Fitting a minibinder to a GNAT family acetyltransferase

This site mixes acidic and basic side chains with hydrophobic and aromatic ones, spread over helices, strands and loops. A binder has to bury the greasy parts while leaving the nearby charges with water or a suitable partner. The target is an acetyltransferase (GNAT) family protein from Eubacteriales, possibly one domain of it, and the binder has 63 residues.

Target sequence: MGYKIEKVPMEEKENVLEIYEALKGSYGCTWDSDYPVIEDVVRDIHSGSLYGVFKDQELIAVAAAGKDDELAHLSCWDRSLKNACDLARVAVRADYQGRGMAKILITGIEKDGTERGFDGIRLIVGKKNPYAIKLYDSLGYLCCGEASMYGNEWFCYQKKL

Starting binder: MEHYRFPLRDRRLRRRLGLDPDDDDYDYVEFYIDEDGDLWVEIYNRRGELVRVQRIPRRRRYQ

Backbone model:
Amino acid sequence: MGYKIEKVPMEEKENVLEIYEALKGSYGCTWDSDYPVIEDVVRDIHSGSLYGVFKDQELIAVAAAGKDDELAHLSCWDRSLKNACDLARVAVRADYQGRGMAKILITGIEKDGTERGFDGIRLIVGKKNPYAIKLYDSLGYLCCGEASMYGNEWFCYQKKL
Amino acid sequence: MEHYRFPLRDRRLRRRLGLDPDDDDYDYVEFYIDEDGDLWVEIYNRRGELVRVQRIPRRRRYQ
């Protein structure tokens, strides 16, 4: 069976947390022992914002796609975007990294976002995260500015849908 | 409204909730989100008794 993109159900919350925990401390990762945590997972799942890639009923990769008021207030975004979606907490299970899972997931989110009426996707990437930078460049996202937030320095990326 | 159970094994979670991380009478929590979108946690002891309810504020410093 191939990969399926679905909203993550609450039954998967511990598996989501395990994926996040495995990435903490990896090169370029901006996460720490206090973020992401189970509270973030519960909020994302409850709001219907958490998308996942599944294979053989196993959760492989996750991403949250919703509204983030703090991100929305940055001045760098294209003014023509009237209903953008904010992408965050993108993670691929360690044994599936380097196999295109994030690309599959984000492309699926773009398709679903278009069908739901979003006109763009916005996100921030740590300046010291070359893997994420390369990923979003390859997916046609454009760097539109910079931000200092959450104790880190970020590039702001956006894509019109 | 649905309540989502989660065990209190993690000392970091215990500290975030303002609990003594070494007091093993605290056993698990149940999370729920109210009508206003606020996240709440109910803290239960080993006898299954609700001992505390508190709101989890949204953190402004993390994405």

All structures and outcomes here are computed, and none has been confirmed by experiment. Each step makes one or more swaps in the binder and is compared with the working design, the best one so far.

Problem 1. What happens when Phe31, on the binder's second strand, is changed to Trp?

Solution. The swap is predicted to impair binding severely. Both rings lie against target Ile38, Glu39 and Val42, so the contacts alone do not explain the loss. The larger indole may fit poorly against this helix.

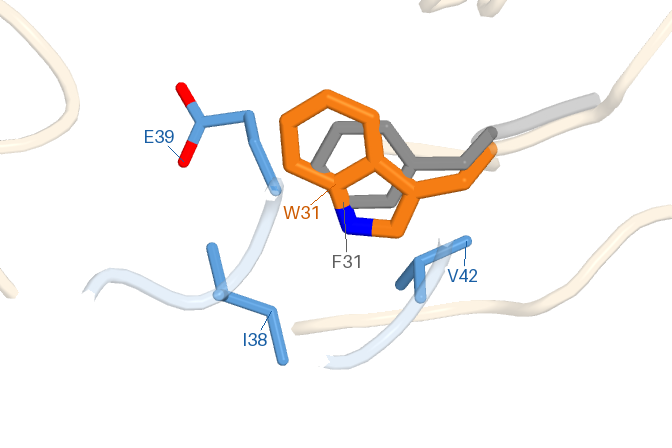
Phe31 to Trp beside target Ile38, Glu39 and Val42, with the old side chain gray, the new one orange and target residues blue. Here and below, any dashes link polar atoms that lie close in one sampled model; a bond that most other predictions lack is treated as absent in the text.

Problem 2. How does Arg61 to Thr, in the binder's C-terminal tail, affect the design?

Solution. Predicted binding is about the same, and Arg61 stays. The arginine only grazes target Tyr150, while threonine brushes Tyr35, Asp68, Ala88 and Arg89. Neither appears to contribute much in this pose.

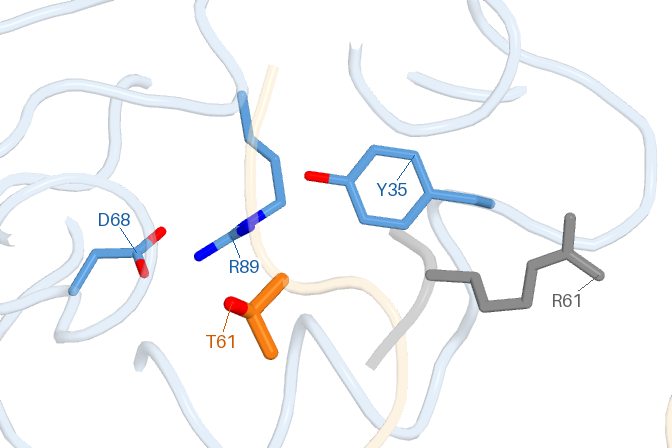
Arg61 to Thr near target Tyr35, Asp68 and Arg89, with the old binder laid onto the new pose.

Problem 3. What follows from Arg5 to Phe on the first strand?

Solution. No real change in binding is predicted, so the swap is left behind. A faint contact with target Lys13 becomes a backbone hydrogen bond, which needs no particular side chain.

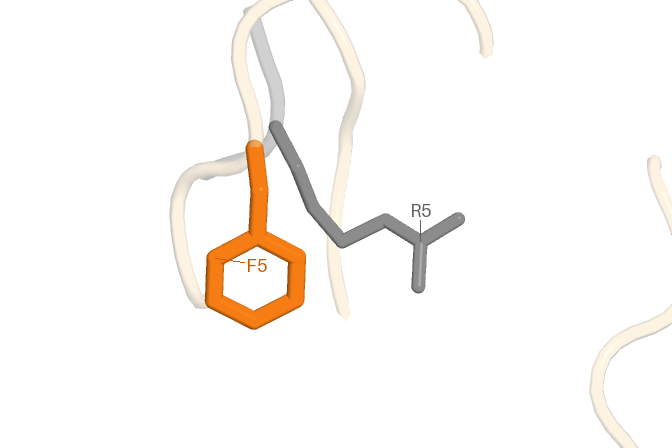
Arg5 to Phe, with no target residue close enough to draw.

Problem 4. What is the joint effect of Arg5 to Gln, Arg16 to Tyr in the helix, and Arg60 to His and Gln63 to Trp in the tail?

Solution. Together they are predicted to impair binding. Trp63 reaches beyond target Tyr150 to Asp68, Leu71, Ile124 and Trp154, and His60 rests on target Glu70, while Gln5 has no stable partner. Position 16 gives up target Val37 and a salt bridge to Glu39, moving to Glu14 and Leu17. The pose shifts, costing binder Phe6 its contact with target Ile38 and binder Arg12 its salt bridge to target Glu21. The tail's gains seem insufficient to compensate, though no single swap can be blamed.

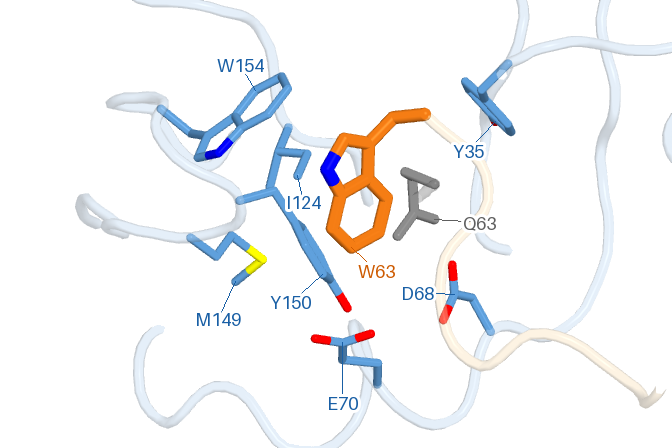
Gln63 to Trp among target residues including Asp68, Ile124, Tyr150 and Trp154.

Problem 5. Binder Arg58, in the tail, sits near target Arg43. What does Arg58 to Gln do?

Solution. It leaves predicted binding essentially unchanged, and Arg58 is retained. Glutamine lies against target Arg43 without the like-charge pairing, which suggests that the repulsion costs little here.

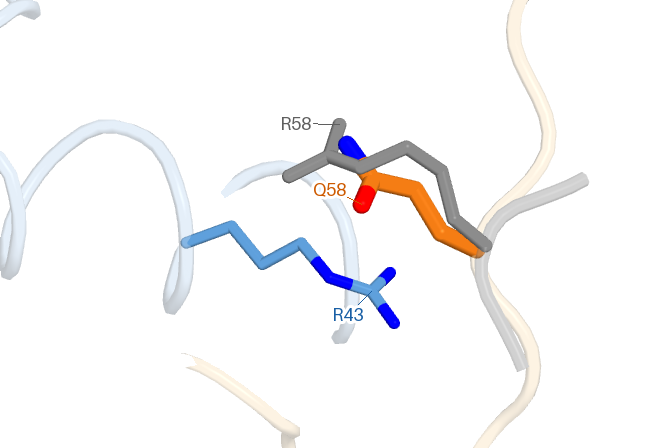
Arg58 to Gln beside target Arg43.

Problem 6. How does the design respond to Gln54 to Met on the fourth strand?

Solution. This swap is predicted to improve binding, and it joins the working design. Neither residue keeps a contact with the target. Elsewhere, binder Arg59 gains a salt bridge to target Asp44 and settles against Arg89, despite their like charges. The benefit may come indirectly through the tail's placement.

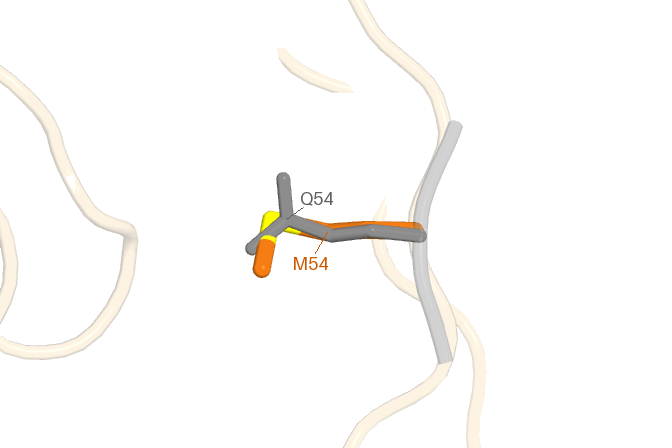
Gln54 to Met, with no target residue within drawing range.

Problem 7. What does Arg59 to His do in the tail?

Solution. A large loss of binding is predicted. Histidine, shorter and mostly neutral, loses the salt bridge to target Asp44 and finds no lasting partner. Binder Tyr62 also loses its hydrogen bonds to the backbone of target Gly66 and Asp86, so Arg59 may help position the rest of the tail.

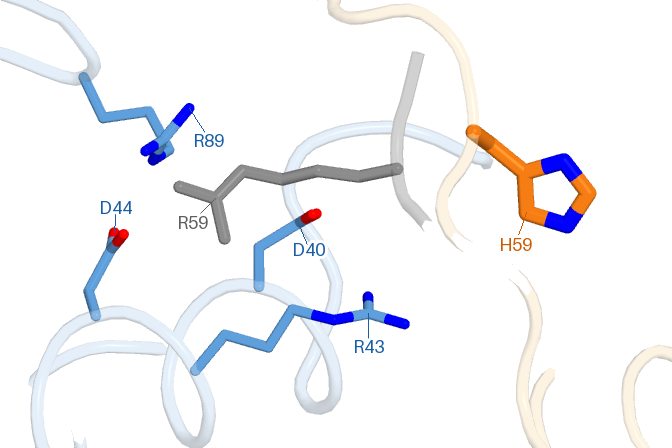
Arg59 to His near target Asp40, Arg43, Asp44 and Arg89.

Problem 8. What comes of combining Arg11 to Pro, Arg12 to Asn and Arg14 to Lys in the helix with Gln63 to Arg?

Solution. The set is predicted to impair binding. Positions 11 and 14 stay clear of the target, though proline can disturb a helix. Asn12 loses arginine's hydrogen bond to target Ser33 and its salt bridge to Asp34. Gln63 had hydrogen bonds to target Thr30, Trp31, Tyr35 and Arg89, and Arg63 keeps only backbone bonds to Thr30 and Trp31. Either end could be responsible.

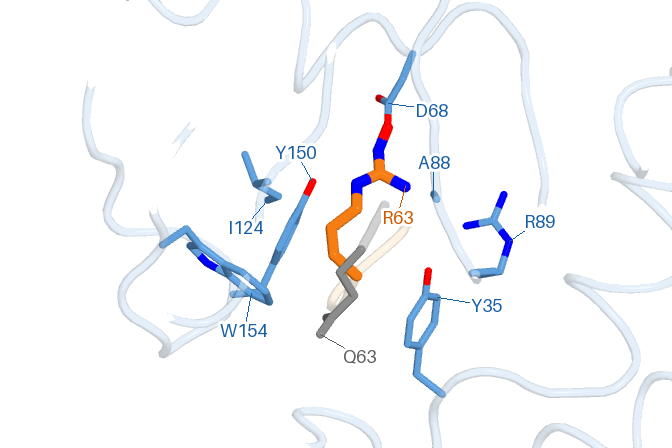
Gln63 to Arg among target residues including Tyr35, Arg89, Tyr150 and Trp154.

Problem 9. What is the effect of Phe6 to Asn on the first strand?

Solution. It is predicted to impair binding sharply. The ring covers target Leu17, Ile38 and Glu14, whereas small, polar asparagine meets only Lys13. Uncovering that largely hydrophobic patch is the likely cost.

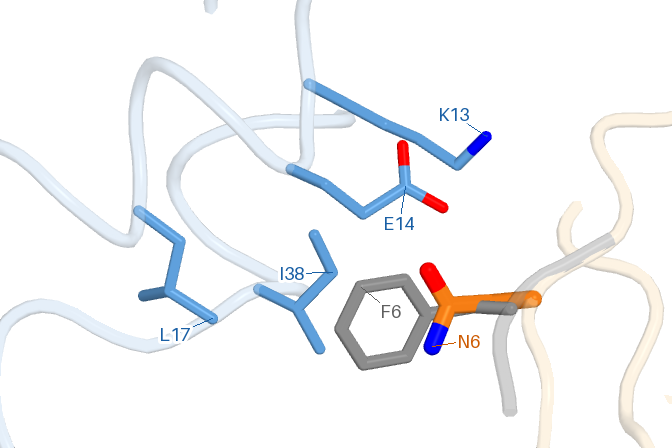
Phe6 to Asn beside target Lys13, Glu14, Leu17 and Ile38.

Problem 10. How does the binder fare with Met1 to Arg at its N-terminus, Val41 to Ala on the third strand, and Ile56 to Val and Arg60 to Gly in the tail?

Solution. The combination is predicted to improve binding and becomes the working design. Positions 1 and 41 hold no contact before or after. Val56 still rests on target Glu39 and adds a backbone hydrogen bond to Arg43. Where Arg60 only skimmed target Glu70 and Tyr150, Gly60 makes a backbone hydrogen bond to Tyr150. Binder Arg59 leaves target Asp44 and now pairs with Asp40. This step cannot apportion the credit among the swaps.

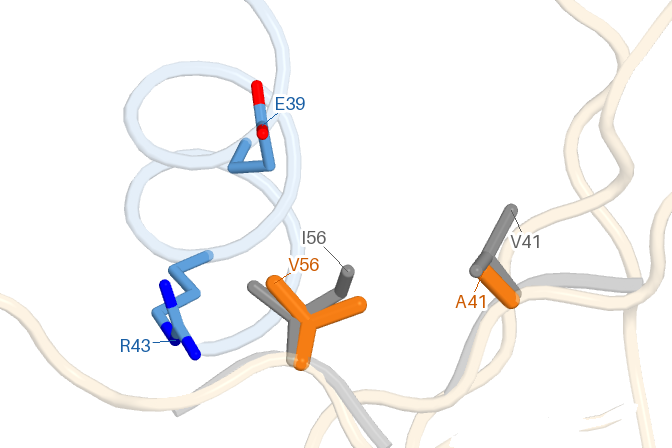
Ile56 to Val and Val41 to Ala, with target Glu39 and Arg43.

Problem 11. What does Arg5 to Asn do on the first strand?

Solution. Binding is predicted to hold steady, and Arg5 remains. Both residues make a backbone hydrogen bond to target Lys13. As with phenylalanine, the side chain seems to matter little.

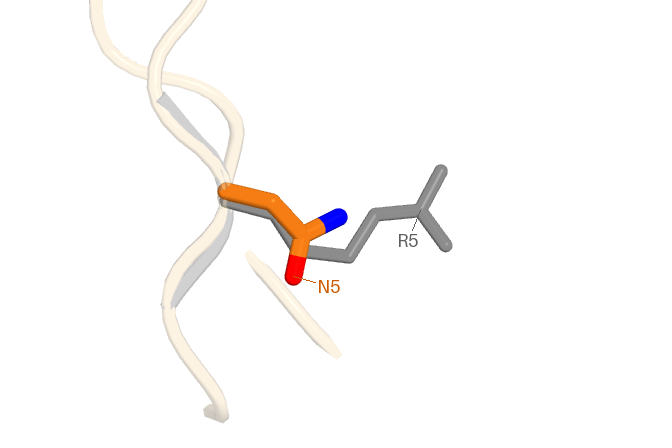
Arg5 to Asn, with no target residue near enough to show.

Problem 12. What results from Val56 to Glu in the tail?

Solution. The swap is predicted to impair binding greatly. The backbone bond to target Arg43 survives, but a negative charge now sits beside target Glu39, where valine fitted without one. Repulsion is the probable cause, and binder Tyr62 also loses its bonds to target Gly66 and Asp86.

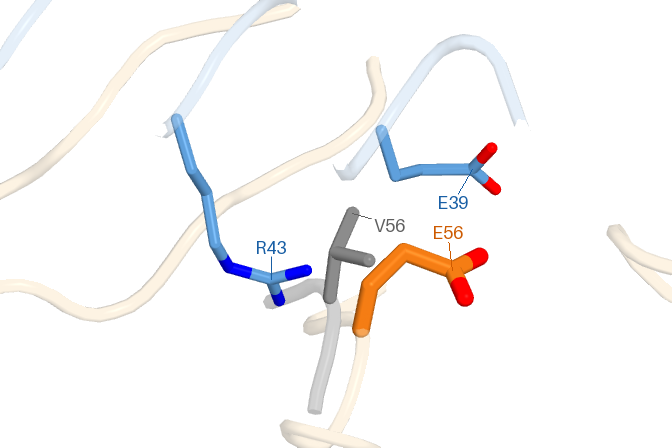
Val56 to Glu beside target Glu39 and Arg43.

Problem 13. What happens with Arg16 to His, Phe31 to Tyr, Val56 to Leu and Arg61 to Glu together?

Solution. Predicted binding falls steeply, and the binder cannot be placed reliably. The original residues at 16, 31 and 56 all meet target Glu39. Arg61 now forms a salt bridge to target Asp32 and lies against Tyr35 and Tyr150. Reversing its charge could be costly, but the cause remains unresolved.

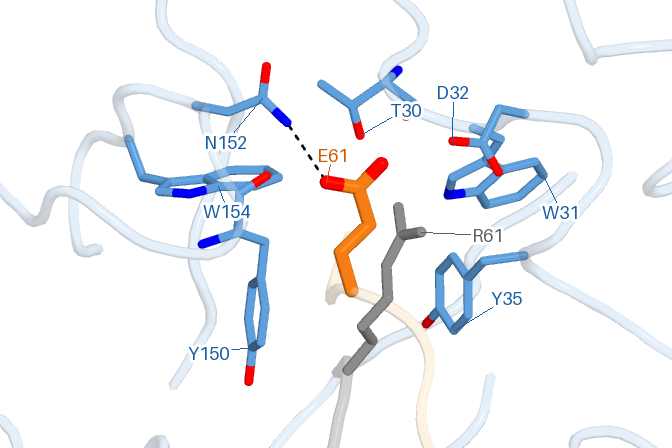
Arg61 to Glu near target residues including Asp32, Tyr35 and Tyr150.

Problem 14. How does Arg59 to Tyr affect the tail?

Solution. This is predicted to impair binding heavily. Tyrosine leans on target Glu39 but gives up the salt bridge to Asp40 and the hydrogen bond to the Asp34 backbone. Binder Gly60 and Tyr62 lose hydrogen bonds too. Together with the histidine result, this suggests a need for a long, positive side chain.

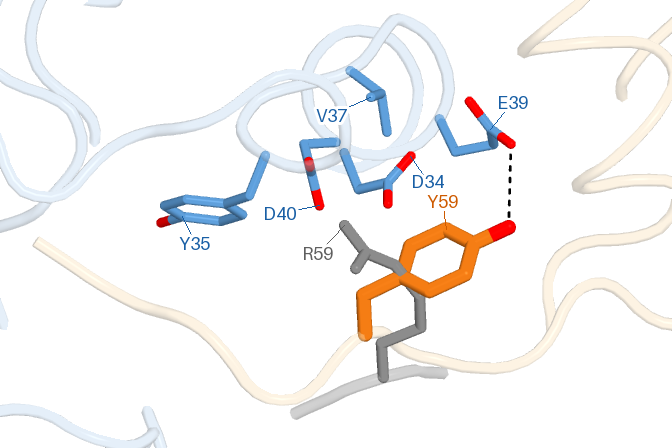
Arg59 to Tyr near target Asp34, Glu39 and Asp40.

Problem 15. What follows from Phe31 to Leu along with the tail swaps Pro57 to Ile, Arg59 to Leu and Gln63 to His?

Solution. The group is predicted to impair binding severely, with no trustworthy pose. Pro57 only grazed target Arg43, but the other swaps alter the ring on target Ile38 and Val42, the charge paired with Asp40, and the residue nestled against Trp31, Tyr35 and Trp154. Their shares cannot be separated.

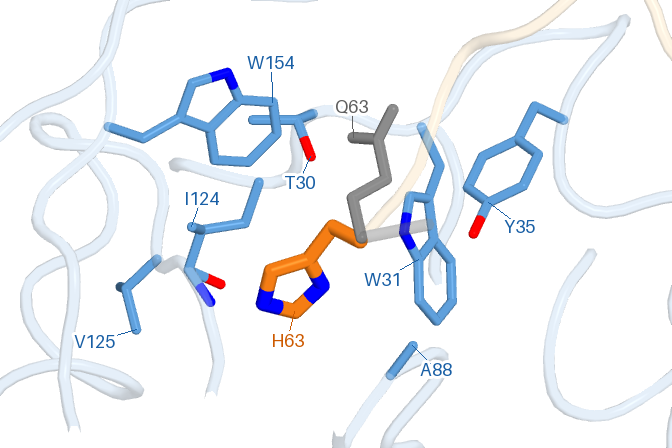
Gln63 to His among target residues including Thr30, Trp31, Tyr35 and Trp154.

Problem 16. What does Gly60 to Arg, which restores the starting residue, do?

Solution. The reversal is predicted to impair binding. The backbone bond to target Tyr150 gives way to glancing contacts with Glu70 and Tyr150, and binder Tyr62 loses its bonds to target Gly66 and Asp86. This isolates a contribution from glycine, whose flexibility may let the tail settle.

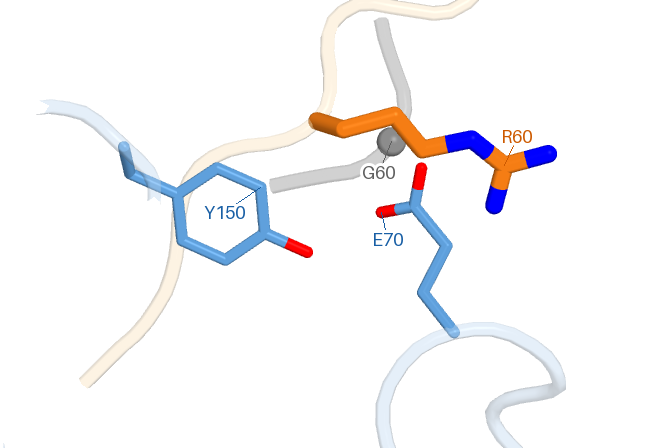
Gly60 to Arg near target Glu70 and Tyr150.

Problem 17. What is the combined effect of Arg12 to Ala in the helix and Tyr4 to Phe, Ile33 to Val and Leu39 to Phe on the strands?

Solution. A major drop in binding is predicted, and the pose becomes uncertain. Beforehand, Tyr4 covers target Met10 and Val42, Arg12 touches Ser33, Ile33 meets His46, and Leu39 lies against Glu39 and Arg43. Even conservative swaps may add up, but none is singled out.

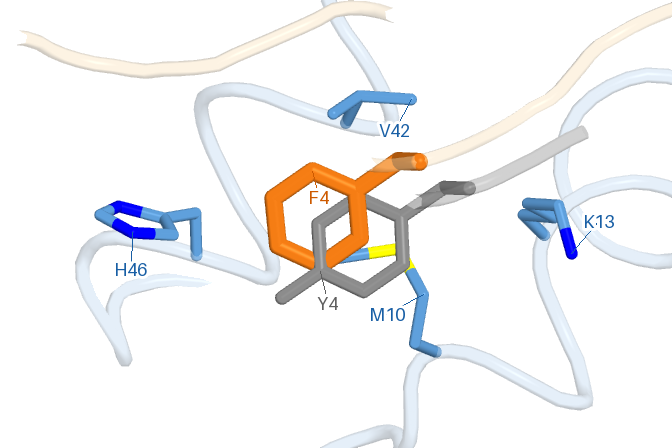
Tyr4 to Phe near target Met10, Lys13, Val42 and His46.

Problem 18. What does Leu39 to Tyr do on the third strand?

Solution. On its own it is predicted to impair binding drastically, leaving no dependable pose. Leucine fits against target Glu39 and Arg43, where an aromatic ring may be too bulky. That would also fit the previous step, which put phenylalanine here.

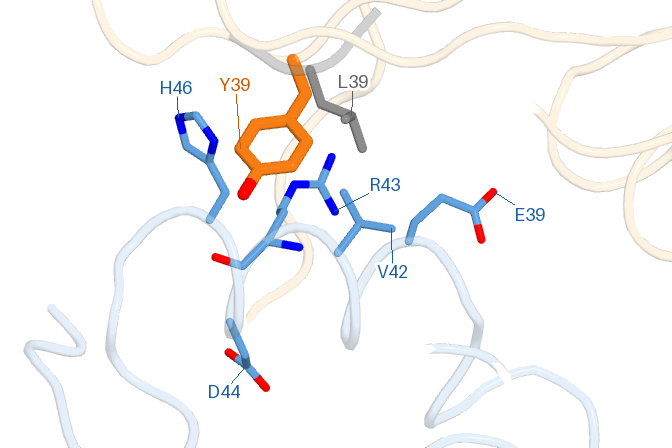
Leu39 to Tyr beside target residues including Glu39, Val42 and Arg43.

Problem 19. How does the design respond to Arg61 to Tyr in the tail?

Solution. The swap is predicted to impair binding strongly. Tyr61 abandons the salt bridge to target Asp32 and takes over much of binder Tyr62's site, bonding to the backbone of target Gly66 and Asp86. Tyr62 moves toward target Trp31 and Tyr35, and binder Gly60 loses its bond to target Tyr150. Threonine was tolerated before Arg61 had this salt bridge, so the cost probably reflects the tail's present arrangement being displaced.

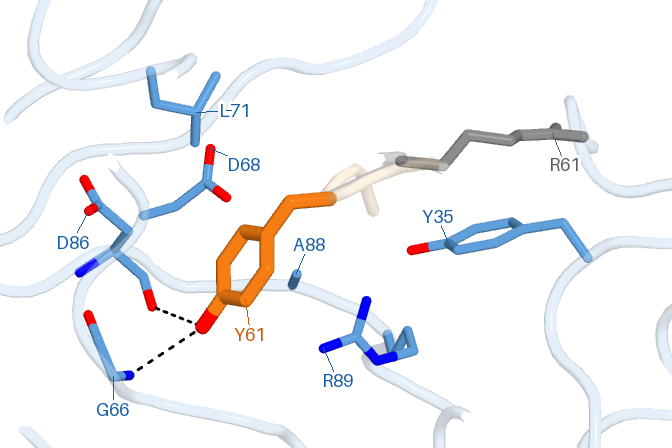
Arg61 to Tyr among target residues including Gly66, Asp68, Leu71 and Asp86.

The best design overall comes from step 10 and carries Met1 to Arg, Val41 to Ala, Gln54 to Met, Ile56 to Val and Arg60 to Gly. It is predicted to bind far better than the start, with a confidently modelled interface.

Final binder: REHYRFPLRDRRLRRRLGLDPDDDDYDYVEFYIDEDGDLWAEIYNRRGELVRVMRVPRRGRYQ

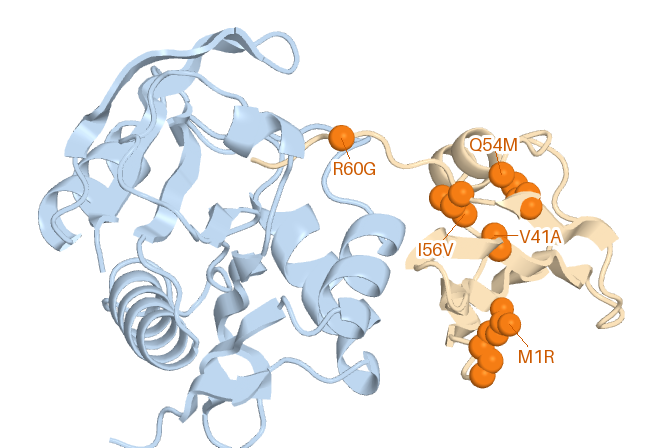
The final complex, with the target pale blue, the binder pale orange and side chains that differ from the start as orange spheres.

Against the target's helices, the predictions favor closely fitted hydrophobic side chains: binder Phe6 on target Leu17 and Ile38, Phe31 on Ile38 and Val42, and Leu39 and Val56 beside Glu39. They disfavor a small polar residue at binder position 6, larger rings at 31 and 39, and an acid at 56. Binder positions 5 and 58 look more forgiving.

In the tail, they favor Arg59 facing target Asp40, Gly60 at Tyr150 and, in this arrangement, Arg61 at Asp32, with Met54 helping indirectly. Binder Tyr62 bonds to the target backbone at Gly66 and Asp86, and Gln63 sits among target Trp31, Tyr35 and Trp154, though neither was swapped alone. Above all, the predictions favor keeping that tail in place, without removing the charge at 59 or adding a competing aromatic at 61.